Interviewer: What is the target, and where does the binder sit?

Designer: It is a MerR family DNA-binding transcriptional regulator from Bacillaceae. The site is mostly helical, mixing nonpolar and charged side chains, and a 93-residue minibinder meets it with its first and third helices. All structures and outcomes here are computed rather than measured, reflecting how a predictive model rates each variant's interface.

Interviewer: The target sequence is: MNFYTAQEITDILIKEGADINLRTVRYYTQLELIPTLELHGNKRVYTDEHLHYFRAVLTLSKTGETLASIKKTLSTLSIEEIKGIAEQFSFLDSQRIVQQQLHMVNEDIYITINKHLSADVRQKVIDSVTNVLKGSNHDN

The starting binder is: MTEDDKRFERFMYKLAKVFSRGFLRELKNSGASEELLRRFKKDLEKYAKEFDKAMEAAKKAPEEDRQGYMFEALQVFLKKARKSLRKLIKEAQ

Here is the predicted structure of the unmutated complex.
């Protein structure tokens, strides 16, 4: 059984591609989206089970359901079901699912591209906008 | 379909089941009668049929868009189920 600090949980999730930070890990703990921390010596620590829960919460959050709904849903699941959802974490990569619907070109220009367009067409649109902006800089 | 797409499809169905179980628990915890629970299960079955059709349509999309359409199908299912749930919880009060 492995034990983790909140920072170590954060680092693992980031390495796995999560868009998360230490504040969010602590917030999810405070909201009791994960089990009560274990006592190891005189300190409360995260375990491998907690890591599975974080992966599951992050996966479920991509669906657009609220954290309250997710908490209630998790309460109906066995640990094996939690692990099964956790294993699928990489499939709900925000870049793939959102399909870059909002792309910030610069602080003044944002483009929104329908998620039904192919990645190739989306990239050509982004490149075209970028090239126009480079042309504007030449005049200065 | 790629093996990745088949795995993603199975996962979308798993999520639909997982959230449906949670919605049923929410309705039951609100004090809903067996009649309201039966009505909600009927709604879920209707939305599941619509979800099945949307998933089949998603499989016809270009490979790079297929998973995005499958995910959209799931989100539509969840939105409809949540809307029905809110209505029925209000009736149960």
């Amino acid at each position: 059984m492995n034990f983790y600090t909140a920072q170590e949980i954060t680092d693992i999730l980031i390495k796995e591609g999560a868009d998360i930070n230490l504040r969010t890990v602590r917030y999810y703990t405070q909201l009791e989206l994960i089990p009560t921390l274990e006592l190891h010596g005189n300190k409360r620590v995260y375990t491998d089970e907690h890591l599975h829960y974080f992966r599951a919460v992050l996966t479920l959050s991509k669906t657009g359901e609220t954290l309250a709904s997710i908490k209630k849903t998790l309460s109906t699941l066995s640990i094996e079901e939690i692990k099964g959802i956790a294993e699928q974490f990489s499939f709900l990569d925000s870049q793939r699912i959102v399909q870059q619907q909002l792309h910030m070109v610069n602080e003044d220009i944002y483009i929104t591209i329908n998620k039904h367009l192919s990645a190739d067409v989306r990239q050509k649109v982004i490149d075209s906008v970028t090239n126009v902006l480079k042309g504007s800089n030449h005049d200065n | 379909m790629t093996e990745d797409d088949k795995r993603f499809e199975r996962f979308m169905y798993k999520l639909a089941k997982v959230f449906s179980r949670g919605f049923l628990r929410e309705l039951k915890n609100s004090g809903a009668s067996e009649e309201l629970l039966r009505r909600f299960k009927k709604d879920l079955e209707k939305y599941a049929k619509e979800f099945d059709k949307a998933m089949e349509a998603a499989k016809k999309a270009p490979e790079e868009d297929r998973q995005g359409y499958m995910f959209e199908a799931l989100q539509v299912f969840l939105k409809k189920a949540r809307k029905s749930l809110r209505k029925l919880i209000k009736e149960a009060q």

How does the binder substitution p.Arg25Leu fare?

Designer: It ranks higher and becomes the incumbent, the design that subsequent trials build on and are compared with. In helix 1, arginine rests against target Thr76, whereas leucine meets target Lys72. Removing a positive charge near that lysine may be the benefit, though distant contacts shift too, with binder Tyr69 reaching target Gln100 and Thr112.

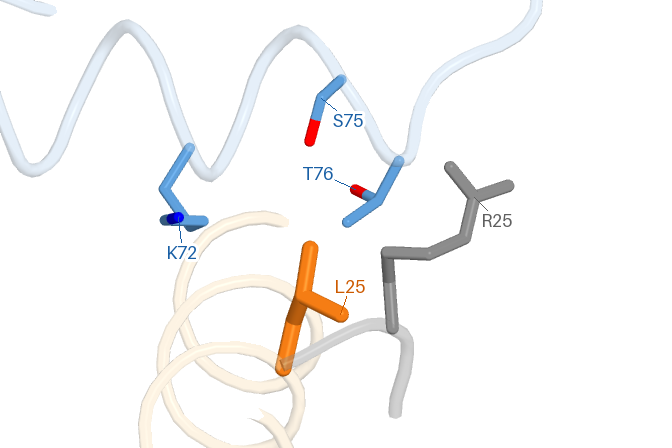
Close-up of p.Arg25Leu, with the old side chain gray, the new one orange, and target Lys72, Ser75 and Thr76 blue. Here and below, any dashes link polar atoms that lie close in one sampled model; the text goes by what most predictions agree on, which may be fewer bonds.

Interviewer: What about p.Arg82His, in helix 3?

Designer: That is expected to hurt, so arginine stays. It forms a salt bridge with target Glu65 and a hydrogen bond with target Ser69. Histidine manages only a hydrogen bond to Glu65, probably because it is shorter and mostly uncharged.

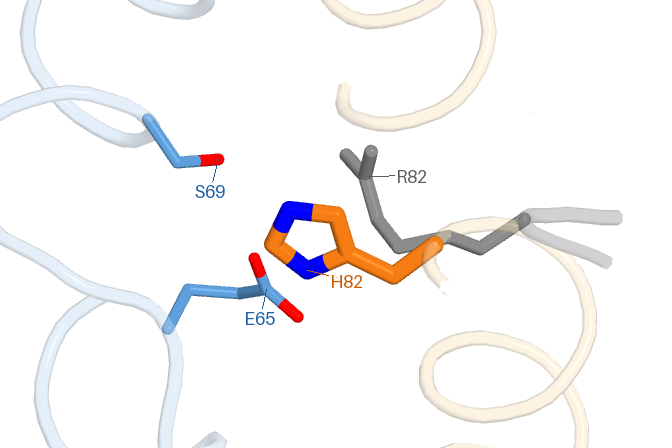
The p.Arg82His substitution beside target Glu65 and Ser69.

Interviewer: And p.Glu64Asp?

Designer: It is predicted to be neutral, and the incumbent stands. This helix 3 glutamate only grazes target Val98, so little is lost when the shorter aspartate makes no lasting contact.

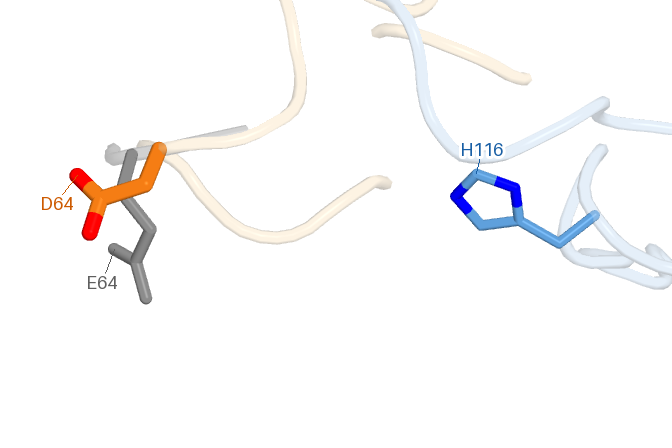
The p.Glu64Asp substitution, shown with target His116.

Interviewer: How does p.Phe19Trp compare?

Designer: It ranks lower and is dropped. From helix 1, phenylalanine nestles among target Leu60, Thr63, Glu65, Ile70 and Thr73. Tryptophan keeps those neighbours, adds target Ser69 and hydrogen-bonds to Thr63. However, binder Val18 loses target Thr73, and binder Phe71 loses target Thr63, suggesting that the larger ring disturbs the surrounding fit.

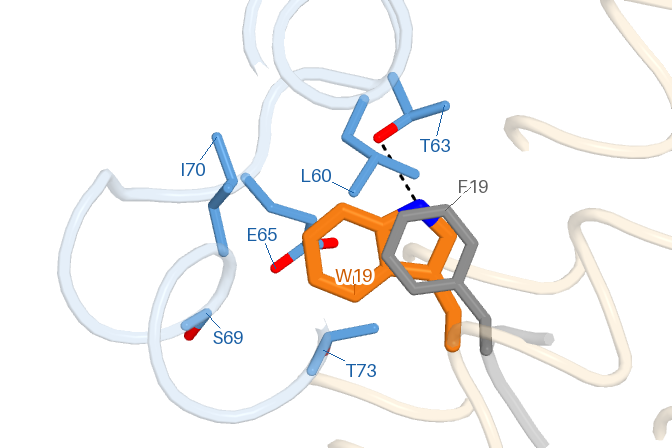
The p.Phe19Trp substitution among target Leu60, Thr63, Glu65, Ser69, Ile70 and Thr73.

Interviewer: What happens with p.Lys14Ile?

Designer: The ranking hardly moves, so lysine remains. It sits in helix 1 and only brushes target Glu81, Gly84 and Ile85. Isoleucine offers a nonpolar surface but finds no steady partner on the target.

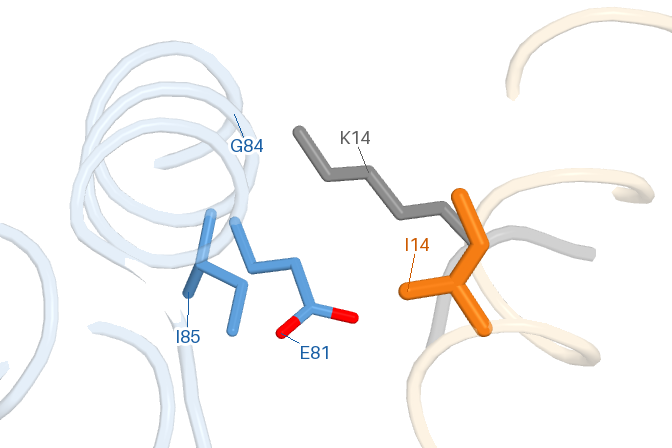
The p.Lys14Ile substitution with target Glu81, Gly84 and Ile85.

Interviewer: And p.Leu25Ala?

Designer: It is predicted to be neutral, and leucine is retained. Both side chains touch target Lys72. Since little alanine does about as well, the earlier gain here probably owes more to removing arginine than to leucine's bulk.

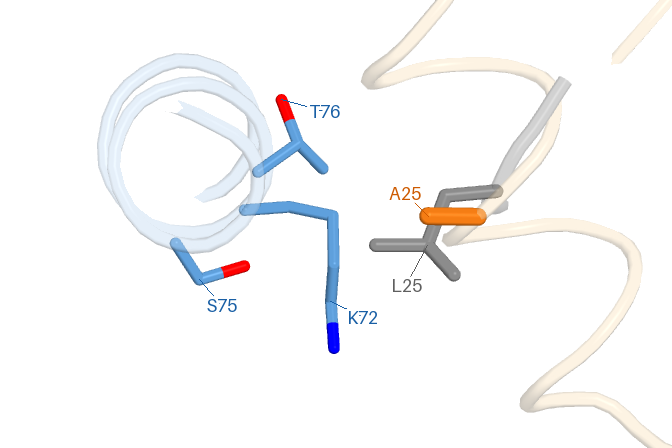
The p.Leu25Ala substitution near target Lys72, Ser75 and Thr76.

Interviewer: What does p.Phe19Tyr do?

Designer: It is predicted to be deleterious, so phenylalanine stays. Tyrosine hydrogen-bonds to target Thr63 and the backbone of target Leu60, but loses the packing against target Ile70. Burying a hydroxyl means stripping away its water, and the new bonds may not repay that cost and the altered fit.

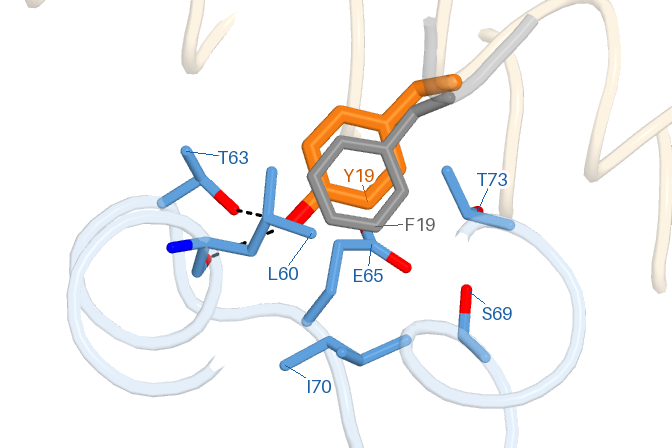
The p.Phe19Tyr substitution among target Leu60, Thr63, Glu65, Ser69, Ile70 and Thr73.

Interviewer: How about p.Asp65Pro, in helix 3?

Designer: It ranks about level with the incumbent and is not adopted. Aspartate skims target Val98 and Gln100, while proline skims only Val98. Elsewhere, contacts form with target Met104 and Tyr110 and one with target Thr112 disappears, with no evident net effect.

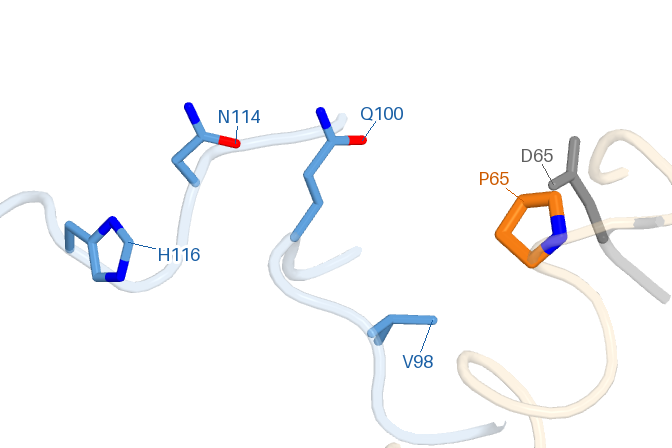
The p.Asp65Pro substitution with target Val98, Gln100, Asn114 and His116.

Interviewer: Where does p.Glu72Gln land?

Designer: It is expected neither to help nor to hurt, so glutamate stays. In helix 3, glutamate lies against target Leu102. Glutamine touches target Gln101 and hydrogen-bonds to the backbone of target Gln100 and Leu102, perhaps merely replacing bonds to water.

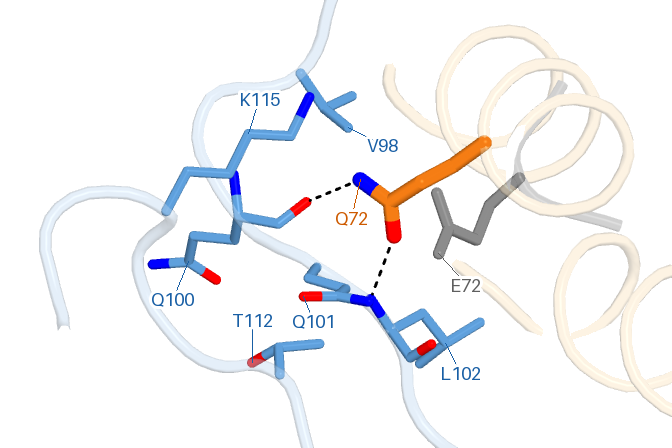
The p.Glu72Gln substitution with target residues including Gln100, Gln101 and Leu102.

Interviewer: What about p.Asn29Glu?

Designer: This one is predicted to be beneficial and joins the incumbent. The helix 1 asparagine scarcely reaches target Lys72, whereas glutamate lies against it and forms a salt bridge. Complementing the lysine's charge is the likely reason.

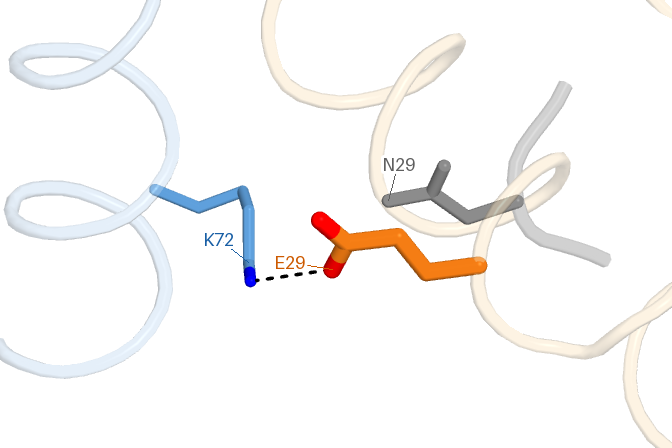
The p.Asn29Glu substitution beside target Lys72.

Interviewer: And the trial of p.Glu72Tyr?

Designer: It ranks about the same and is set aside. In the current incumbent, binder Glu72 only flanks target Lys115 loosely. Tyrosine settles against target Leu102, but this position seems to be a weak lever, whether it offers a ring or an amide.

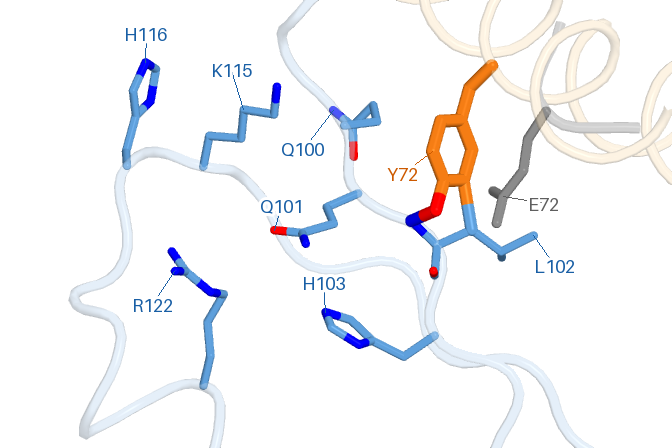
The p.Glu72Tyr substitution with target residues including Leu102 and Lys115.

Interviewer: How does p.Phe11Leu fare?

Designer: It ranks higher and is carried forward. In helix 1, phenylalanine contacts target Thr59, Ile85, Gln88 and Leu92, and leucine keeps only Gln88 and Leu92. Meanwhile, binder Asp4 meets target Phe91, and binder Arg7 and Gln67 hydrogen-bond to target Gln88 and Gln95, respectively, although binder Phe71 loses target Leu92. The smaller side chain may let its surroundings seat better.

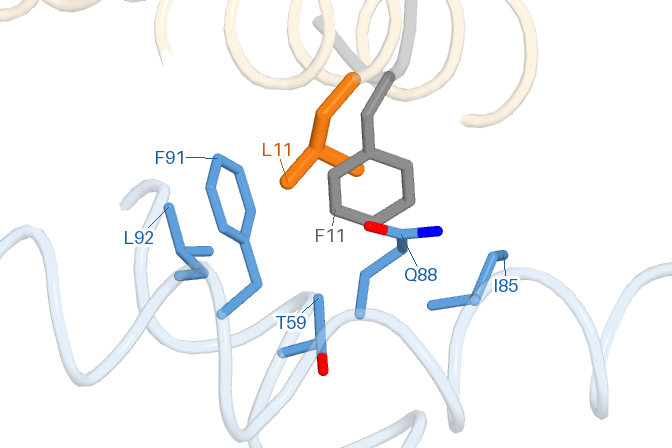
The p.Phe11Leu substitution among target Thr59, Ile85, Gln88, Phe91 and Leu92.

Interviewer: What comes of p.Glu29Leu?

Designer: It is expected to hurt, and glutamate is kept. Leucine still leans on target Lys72 but cannot form the salt bridge. That supports the inference that charge, beyond simple contact, matters here.

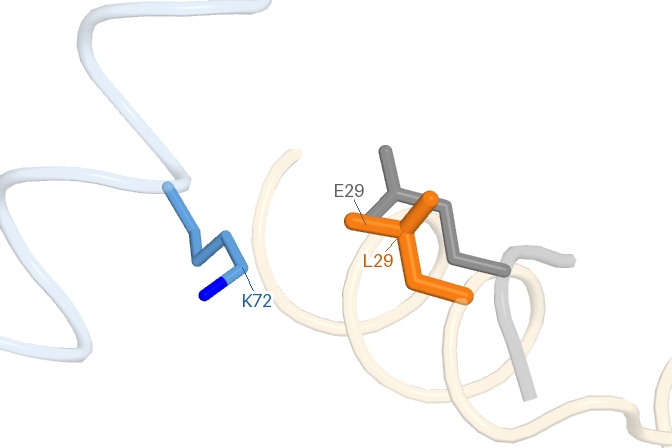
The p.Glu29Leu substitution beside target Lys72.

Interviewer: And p.Arg82Val?

Designer: It ranks far lower, so arginine again stays. The salt bridge to target Glu65 and the hydrogen bond to target Ser69 both vanish, leaving a glancing touch on Glu65. Short, nonpolar valine cannot offer even histidine's hydrogen bond, which may explain the larger drop.

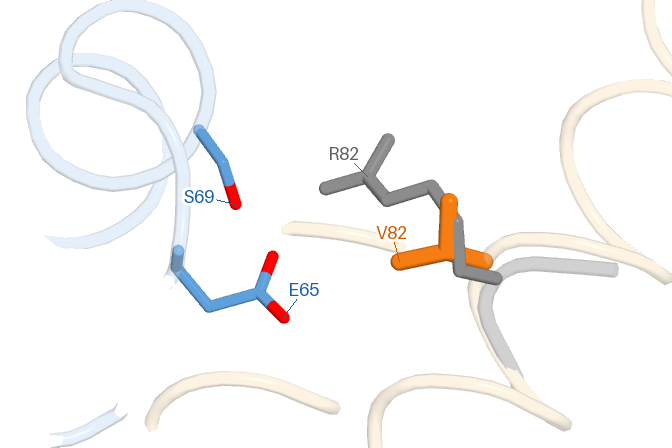
The p.Arg82Val substitution beside target Glu65 and Ser69.

Interviewer: What does p.Leu74Val do?

Designer: It is predicted to be neutral, leaving the incumbent unchanged. This helix 3 leucine has only a marginal contact with target Thr63, and valine has no consistent one. Binder Leu15 picks up contact with that threonine, while binder Gln67 stops packing against target Gln95.

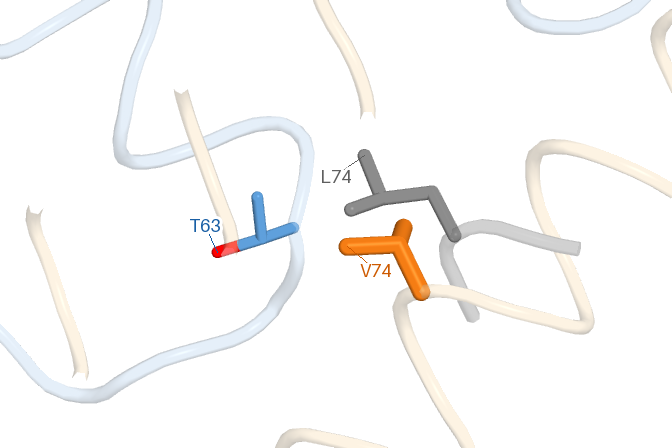
The p.Leu74Val substitution near target Thr63.

Interviewer: How about p.Leu78Glu?

Designer: It is predicted to be strongly deleterious and is rejected. Leucine in helix 3 presses against target Thr63. With glutamate, the binder cannot be placed reliably, so there are no new contacts to interpret. Plausibly, a negative charge suits neither this packing role nor the nearby target Glu65.

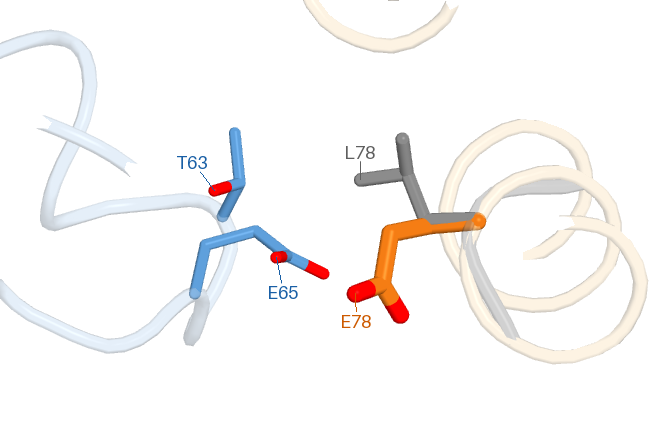
The p.Leu78Glu variant laid onto the incumbent's pose, with target Thr63 and Glu65.

Interviewer: Which design comes out best overall?

Designer: The one combining p.Phe11Leu, p.Arg25Leu and p.Asn29Glu. It ranks far higher than the start, and its interface is predicted with confidence.

Its sequence is: MTEDDKRFERLMYKLAKVFSRGFLLELKESGASEELLRRFKKDLEKYAKEFDKAMEAAKKAPEEDRQGYMFEALQVFLKKARKSLRKLIKEAQ

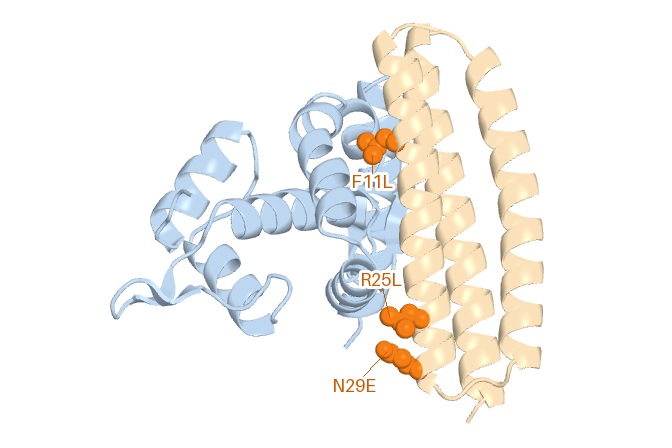
The whole final complex, with the target pale blue, the binder pale orange, and side chains that differ from the start as orange spheres.

Interviewer: So what does this target want from a binder?

Designer: The predictions favor well-fitted nonpolar packing alongside complementary charges. On binder helix 1, that means phenylalanine at 19, against target Leu60, Thr63 and Ile70, and leucine rather than phenylalanine at 11. Near target Lys72, they favor glutamate at binder position 29 and an uncharged residue, leucine or alanine, at 25. On binder helix 3, they favor Leu78 against target Thr63, and Arg82 reaching target Glu65 and Ser69.

Binder Arg7, Phe8, Val18 and Arg21 also line the modelled interface, though no trial tests them, while the substitutions at binder positions 14, 64, 65, 72 and 74 make little difference. The predictions argue against a larger or more polar ring at 19, arginine at 25, glutamate at 78, and giving up the salt bridge at either 29 or 82.